The target is a STAS domain-containing protein from Chloroflexota.

Target sequence: MIVAALAIHHSRRMNMDLVQTSQMQGNVPVTVFHIQDRINLSNYKLMEDAAKQAYENGTRDLVIDLSKTDSLTSIGIRALVAIYKLLGTDGGKHLKLAGVIPPMREMFNVAGITGFIEIYDTVDEAVASF

Starting antibody Fv, numbered sequentially along each chain: VH: QVQLQESGPGLVKPSETLSLTCTVSGFIVGENIWHWVRQAPGKGLEWLGVILDPDRIRYNTPFTSRLTISVDTSKNQFSLKLSSVTAADTAVYYCARELFFYLDHWGQGTLVTVSS VL: EIVLTQSPDFQSVTPKEKVTITCRASQSVLNHLHWYQQKPDQSPKLLIKHGSTLHSGIPSRFSGSGSGTDFTLTINSLEAEDAATYYCQQSLDYPSTFGQGTKLEIK

Backbone model:
Amino acid sequence: MIVAALAIHHSRRMNMDLVQTSQMQGNVPVTVFHIQDRINLSNYKLMEDAAKQAYENGTRDLVIDLSKTDSLTSIGIRALVAIYKLLGTDGGKHLKLAGVIPPMREMFNVAGITGFIEIYDTVDEAVASF
Amino acid sequence: QVQLQESGPGLVKPSETLSLTCTVSGFIVGENIWHWVRQAPGKGLEWLGVILDPDRIRYNTPFTSRLTISVDTSKNQFSLKLSSVTAADTAVYYCARELFFYLDHWGQGTLVTVSS
Amino acid sequence: EIVLTQSPDFQSVTPKEKVTITCRASQSVLNHLHWYQQKPDQSPKLLIKHGSTLHSGIPSRFSGSGSGTDFTLTINSLEAEDAATYYCQQSLDYPSTFGQGTKLEIK
Repeated sequence: MIVAALAIHHSRRMNMDLVQTSQMQGNVPVTVFHIQDRINLSNYKLMEDAAKQAYENGTRDLVIDLSKTDSLTSIGIRALVAIYKLLGTDGGKHLKLAGVIPPMREMFNVAGITGFIEIYDTVDEAVASF
Repeated sequence: QVQLQESGPGLVKPSETLSLTCTVSGFIVGENIWHWVRQAPGKGLEWLGVILDPDRIRYNTPFTSRLTISVDTSKNQFSLKLSSVTAADTAVYYCARELFFYLDHWGQGTLVTVSS
Repeated sequence: EIVLTQSPDFQSVTPKEKVTITCRASQSVLNHLHWYQQKPDQSPKLLIKHGSTLHSGIPSRFSGSGSGTDFTLTINSLEAEDAATYYCQQSLDYPSTFGQGTKLEIK
């Protein structure tokens, strides 16, 4: 008699690694965060915490690559501003964005962040701008 | 159609707890950022606090020991409790929604009088 | 805490004239400075967001300018319905703060 006890594993959806980090050398060393998903209430803290950890480990210039991000809510906008403030304690502009798709560029305009956060078409352009 | 409506007792005795509820239609309370603001008669606007999410609540400094802001997602409401009230807490109380750092929707306001 | 100081506290104005109200922050708020209008017995109403962006449905006679610490609200041709109290608000840092208000009356 075959007894097959299949434990039906109710798998929770696996959390993708939201932030993939790379280091690039432009005119200065630049950390790059490659964001892998949309940013909302469930994950905005992961992006903030990654920036805090990078700053504690010596990062001073950061590019956030949003080329895979198709939506970002108001709390995600607050997270970007918090990172800007963290990196800008010396008064400089040390956070830049890259790869922002057109619908999100419009949202960033409405949210007012394009007034002080620079946005570039590509990571390479953003890195070169430091 | 968005509507925010404050409700609660209009009269509260000194030393008791002022308790207000904001009932929200047109937005999901658990997906938005909510503020409480008050205005004493003849005075300016005073920011009381914000709930960004259940783990991130900020209170104005004078109120940190007396003020609680909470959300009830099942009723689509958020609430304010202010303990140990005095006549200085007499004010019109407003609930408001934040979008992109600004307060784009406000309730009508409710007057709460603290009196014996 | 960031203190917002408005000027003037009060102004009596003639219709059709230009009115300027200023808001000075004790430290930079970037562009996170917003203007609200409050008429007697009404809730505040958003006019200008992020220093200079006119909110939807607000008449074009209202405009805002400034960034950092110095901000200005302008009413280019005052109308009688503009008699109200005006508040600036910063939302960059907690606690969020309001200016003390500027009351406009019609002569």

All structures and binding effects described here come from computed predictions, not from measurements.

## Mutant 1: VH F101H

Does VH F101H, in CDR-H3, improve predicted binding over the starting design? Yes, predicted binding goes up, and the change is carried forward.

Histidine lies against target I77, R78 and V81, just as phenylalanine does, while VH L52 gains a contact with target R78. A smaller, more polar ring may suit this helical surface, where a charged side chain sits among hydrophobic ones.

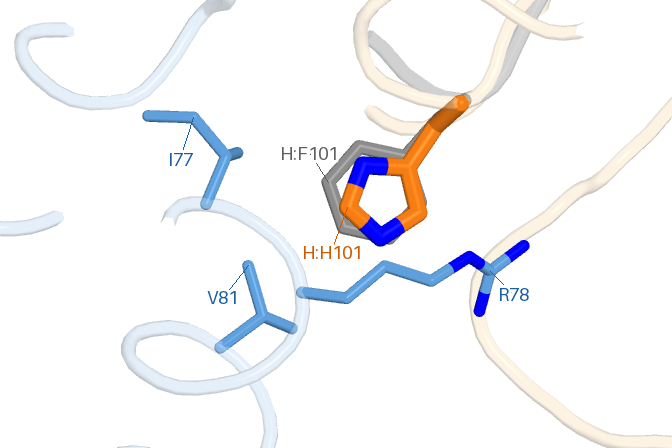
VH F101H beside target I77, R78 and V81, with the old side chain in gray, the new one in orange and target residues in blue. Here and below, any dashes link polar atoms that lie close in one sampled model; only those that persist from model to model count as bonds in the text.

## Mutant 2: VL H50W

Is VL H50W, in CDR-L2, favourable or unfavourable for predicted binding? Strongly unfavourable compared with the best design so far, so histidine stays.

Both residues hydrogen-bond to the backbone of target A111 and rest against A111 and G112. The losses appear in CDR-H3, where VH F100 parts from target V110 and VH H101 from target I77. The larger indole probably keeps its own contacts at the cost of its neighbours' fit.

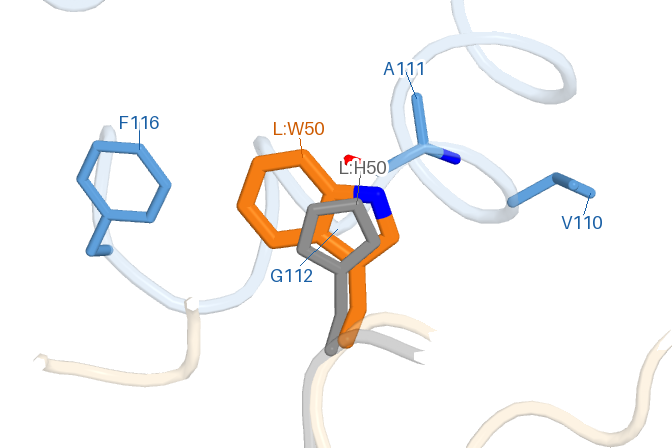
VL H50W with target V110, A111, G112 and F116.

## Mutant 3: VH I33D

Is the CDR-H1 mutant VH I33D modelled as a better, worse or equivalent binder? A far worse one, and the change is dropped.

Isoleucine sits against target S74 and I75. With aspartate, the complex cannot be modelled reliably, so its contacts are unknown. A likely cause is that a charge, which prefers water, replaces a hydrophobic side chain beside the target's isoleucine.

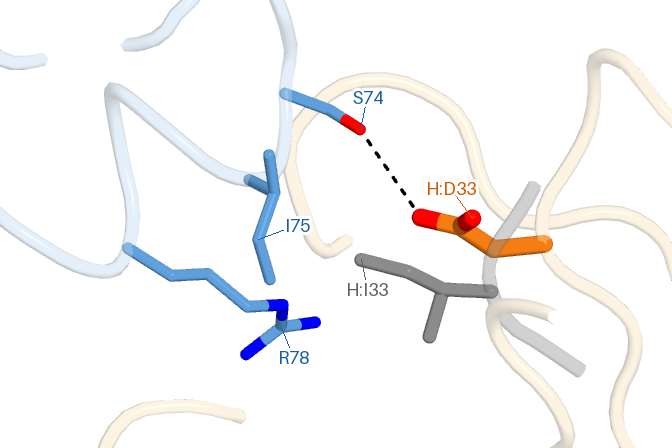
VH I33D with target S74, I75 and R78.

## Mutant 4: VH F100L

Would VH F100L, in CDR-H3, be expected to make binding worse or better? Much worse, so phenylalanine remains.

VH F100 nestles among target S74, I77, M107, V110 and A111, and its backbone hydrogen-bonds to that serine. The leucine mutant has no dependable placement on the target. Leucine is also hydrophobic, which suggests that this patch needs the size and flat shape of the ring as well.

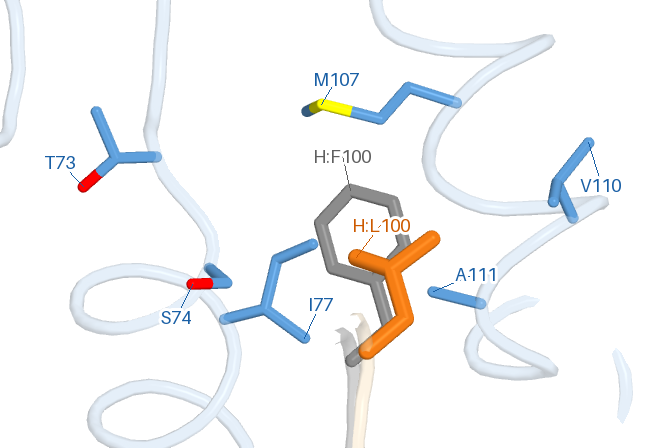
VH F100L with target T73, S74, I77, M107, V110 and A111.

## Mutant 5: VH Y102L

Does VH Y102L, also in CDR-H3, strengthen predicted binding? No, it weakens it sharply, and tyrosine is retained.

The tyrosine only grazes target V110, yet with leucine the binding arrangement becomes uncertain. So slight a contact does not explain the result. The ring may instead support the loop that presents VH F100 and H101.

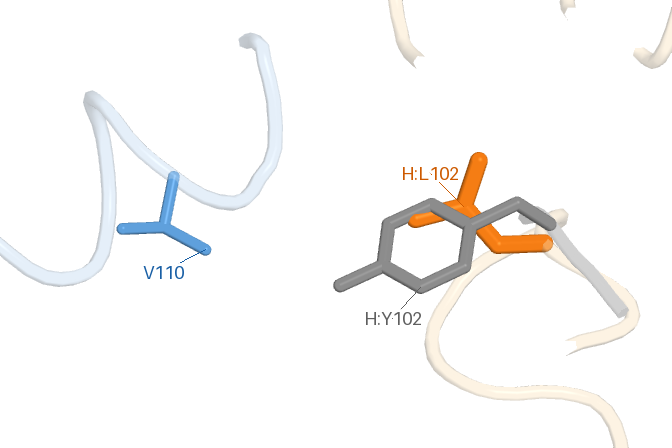
VH Y102L, overlaid on the earlier design's pose, with target V110.

## Mutant 6: VL S91Y

Do the predictions treat VL S91Y, in CDR-L3, as favourable or unfavourable? Very unfavourable, so serine stays.

Serine hardly reaches target R78, whereas tyrosine leans on it and forms a hydrogen bond. However, VH I33 loses its contact with target S74, VH F100 loses its backbone hydrogen bond to the same residue, and VH H101 separates from target I77. The added bulk seems to disturb VH more than the new bond can repay.

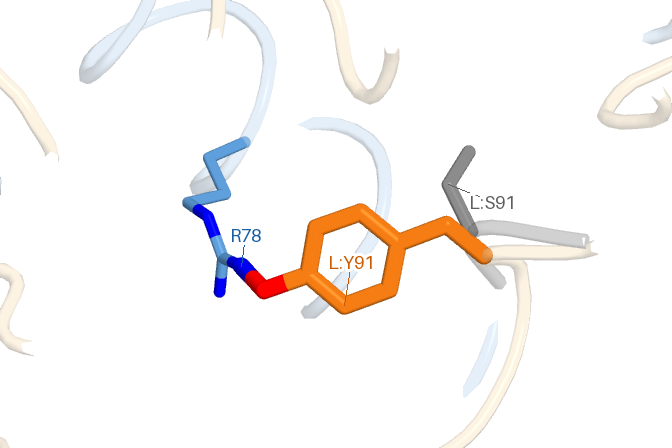
VL S91Y with target R78.

## Mutant 7: VL D93L

Does VL D93L, in CDR-L3, give a better, worse or equivalent predicted binder? A far worse one, and aspartate is kept.

Aspartate forms a salt bridge with target K85. Leucine still touches the lysine but cannot pair with its positive charge. The value of this position therefore appears to lie in charge pairing, which nonpolar contact does not replace.

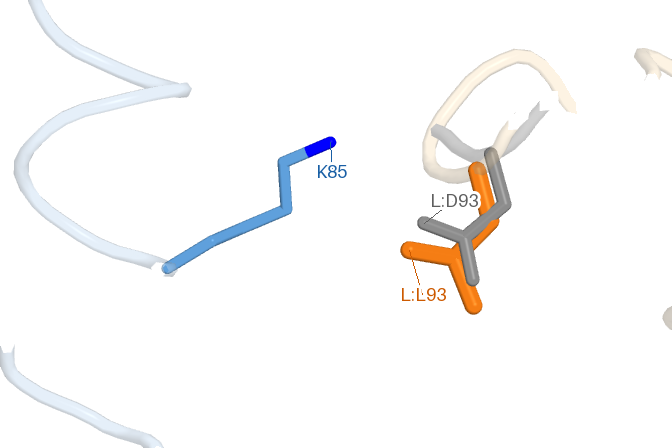
VL D93L with target K85.

## Mutant 8: VL L30P

Would VL L30P, in CDR-L1, make modelled binding worse or better? Much worse, and the change is set aside.

Leucine lies against target Y84 and F116. Proline reaches only the latter, and neighbouring VL N31 loses its own contact with target F116. Proline's short reach and constrained backbone probably both impair the loop's fit to these rings. A close approach of like charges, VH R56 and target K45, also disappears, without rescuing the mutant.

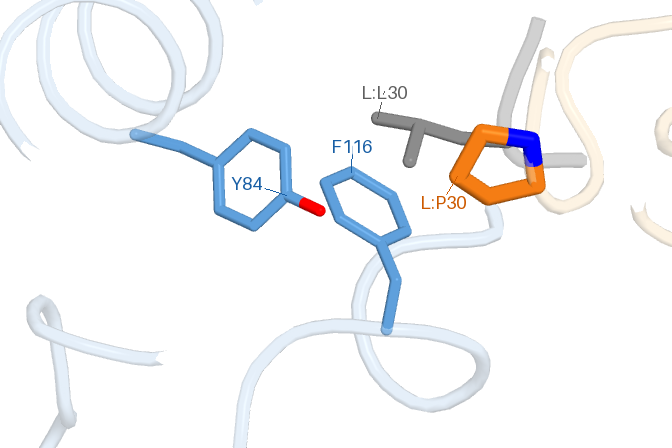
VL L30P with target Y84 and F116.

## Mutant 9: VL L30Y

Does VL L30Y, at the same position, raise predicted affinity? No, it falls below that of the best design so far, though less steeply than with proline. Leucine stays.

Tyrosine keeps the contacts with target Y84 and F116. Elsewhere, VH L52 loses touch with target R78, and VH R56 again moves away from target K45. Together, the two mutants suggest that reaching both target rings helps, and that leucine does so with a better fit than the bulkier tyrosine.

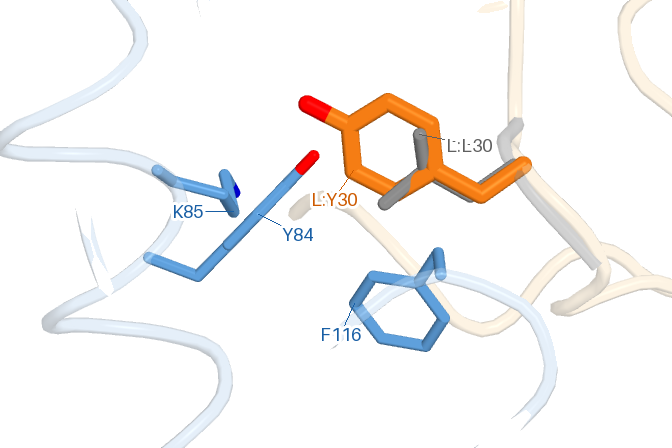
VL L30Y with target Y84, K85 and F116.

## Mutant 10: VL Y94L

Is VL Y94L, in CDR-L3, favourable or unfavourable for computed binding? Favourable, and it joins VH F101H in the best design so far.

Tyrosine hydrogen-bonds to target R78, while leucine only brushes it. VH L52 also loses its contact with target I75, so the contacts do not explain the gain. Possibly a smaller side chain leaves the target's arginine more room, which would agree with the result for VL S91Y.

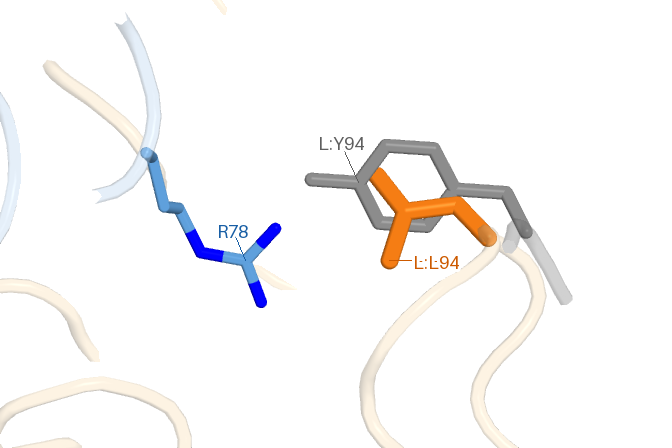
VL Y94L with target R78.

## Mutant 11: VH I57A

Is the CDR-H2 mutant VH I57A predicted to be a better, worse or equivalent binder? A far worse one, so isoleucine remains.

VH I57 makes no consistent contact with the target, yet the alanine mutant cannot be placed with confidence. Direct contacts offer no explanation. Isoleucine may brace the loop carrying VH D53 and R56, both of which pair with target charges.

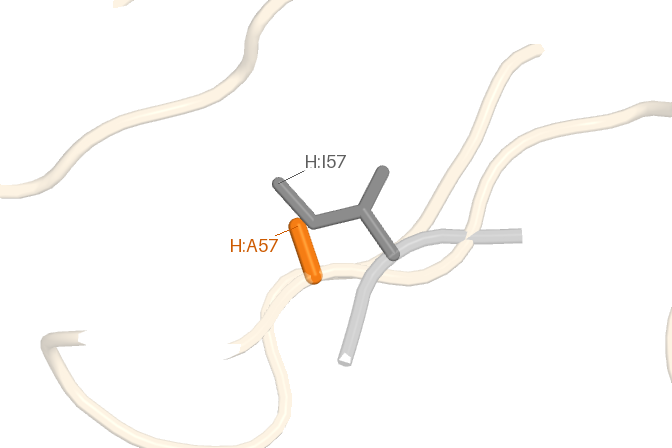
VH I57A, with no target residue near enough to be drawn.

## Mutant 12: VH R56F

Would VH R56F, in CDR-H2, leave predicted binding worse or better? Much worse, and arginine is retained.

Arginine forms a salt bridge with target E48, hydrogen-bonds to target Y44, and lies along that tyrosine and target K45. No reliable complex emerges with phenylalanine. Its ring can supply neither the charge nor the hydrogen bond, which probably makes it a poor match for this polar helix.

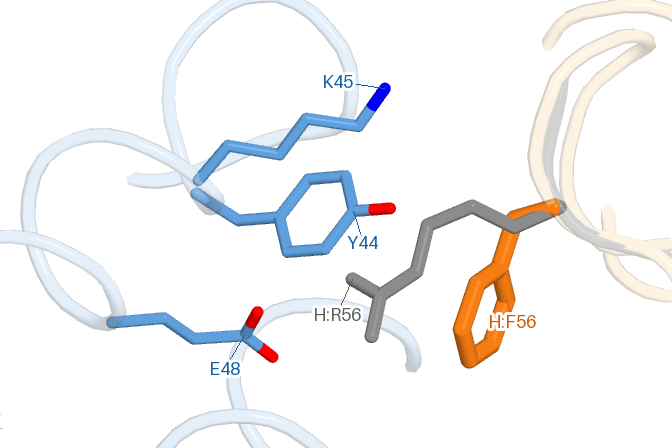
VH R56F, overlaid on the earlier design's pose, with target Y44, K45 and E48.

## Mutant 13: VL N31Y

Does VL N31Y, in CDR-L1, improve modelled binding? No, it drops steeply, so asparagine stays.

Asparagine hydrogen-bonds to the backbone of target G112 and fits against both that glycine and target F116. Tyrosine gives up these interactions and meets target G115 instead. Glycine leaves its backbone accessible, and a short polar side chain seems better able to use it than a long aromatic one.

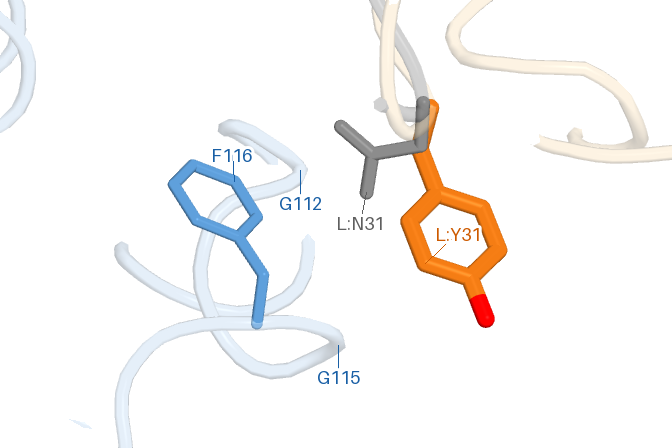
VL N31Y with target G112, G115 and F116.

## Mutant 14: VH E31Y

Is VH E31Y, in CDR-H1, expected to be favourable or unfavourable for binding? Strongly unfavourable, and glutamate is kept.

Glutamate makes only glancing contact with target L41, and the tyrosine mutant's position on the target is uncertain. The lost charge or the added bulk could matter, but the contacts leave the cause open.

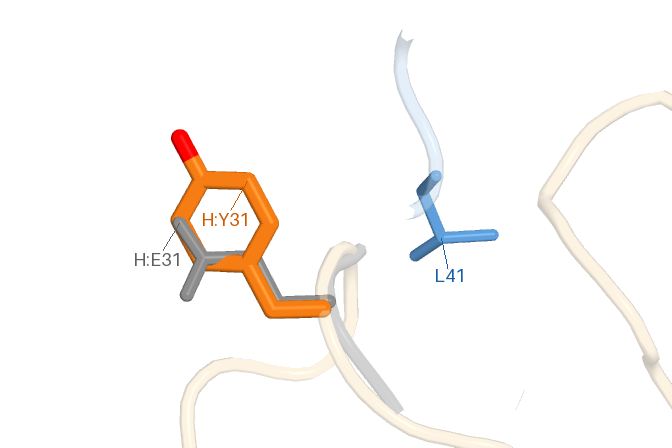
VH E31Y, overlaid on the earlier design's pose, with target L41.

## Mutant 15: VL H32L

Does VL H32L, in CDR-L1, yield a better, worse or equivalent predicted binder? A better one, and the change is carried forward.

Both side chains rest against target F116, and VL N31 loses some contact with target G112 while keeping its hydrogen bond. As no new partner appears, the gain plausibly comes from chemistry: nonpolar leucine may suit the target's phenyl ring better than polar histidine does.

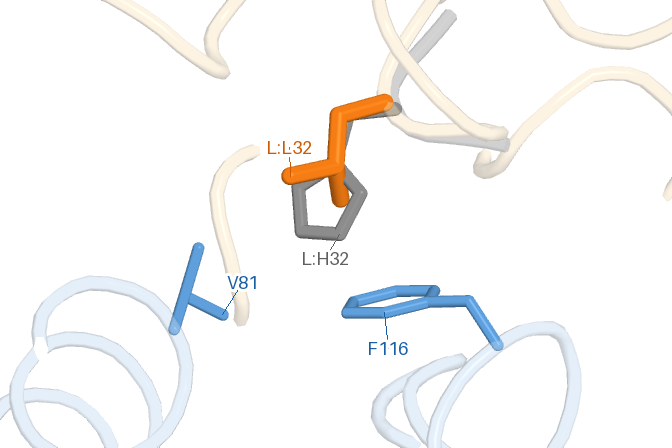
VL H32L with target V81 and F116.

## The resulting design

The best design overall combines VH F101H, VL Y94L and VL H32L. It is predicted to bind far better than the starting design, and its interface is modelled with confidence.

Final sequence: VH: QVQLQESGPGLVKPSETLSLTCTVSGFIVGENIWHWVRQAPGKGLEWLGVILDPDRIRYNTPFTSRLTISVDTSKNQFSLKLSSVTAADTAVYYCARELFHYLDHWGQGTLVTVSS VL: EIVLTQSPDFQSVTPKEKVTITCRASQSVLNLLHWYQQKPDQSPKLLIKHGSTLHSGIPSRFSGSGSGTDFTLTINSLEAEDAATYYCQQSLDLPSTFGQGTKLEIK

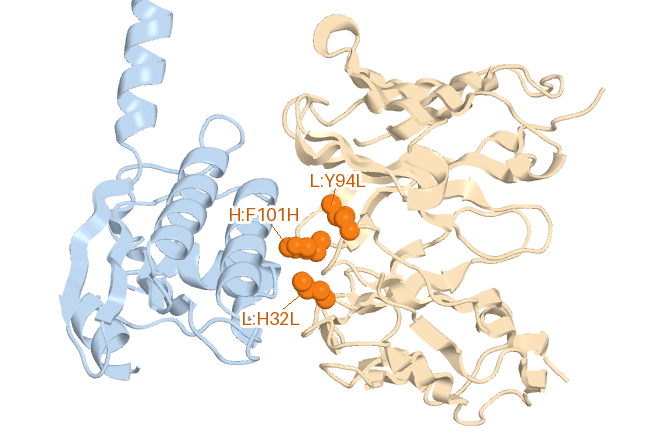
The whole final complex, with the target in pale blue, the binder in pale orange and side chains that differ from the start as orange spheres.

## What this target wants from a binder

The predictions favour hydrophobic side chains of well-matched size at the target's nonpolar patches. Aromatic VH F100 covers target I77, M107, V110 and A111, while VH I33 meets target I75. Leucines at VL 30 and 32 lie against target F116, the first also reaching target Y84. At VH 101, beside target R78, histidine is preferred to phenylalanine.

The favoured design also pairs charges: VH R56 with target E48, and VL D93 with target K85. Salt bridges from VH D53 to target K45 and from VH E98 to target R78 are present too, though no mutant tests them. Compact polar residues, VL N31 and H50, suit the target backbone at G112 and A111.

The predictions argue against replacing VH R56 or VL D93 with nonpolar residues, putting an acid at VH 33, or putting proline at VL 30. They also disfavour large aromatics at VL 30, 31, 50, 91 and 94, even where these offer a hydrogen bond. Finally, they favour keeping VH E31, I57 and Y102, which appear to matter despite little or no contact with the target.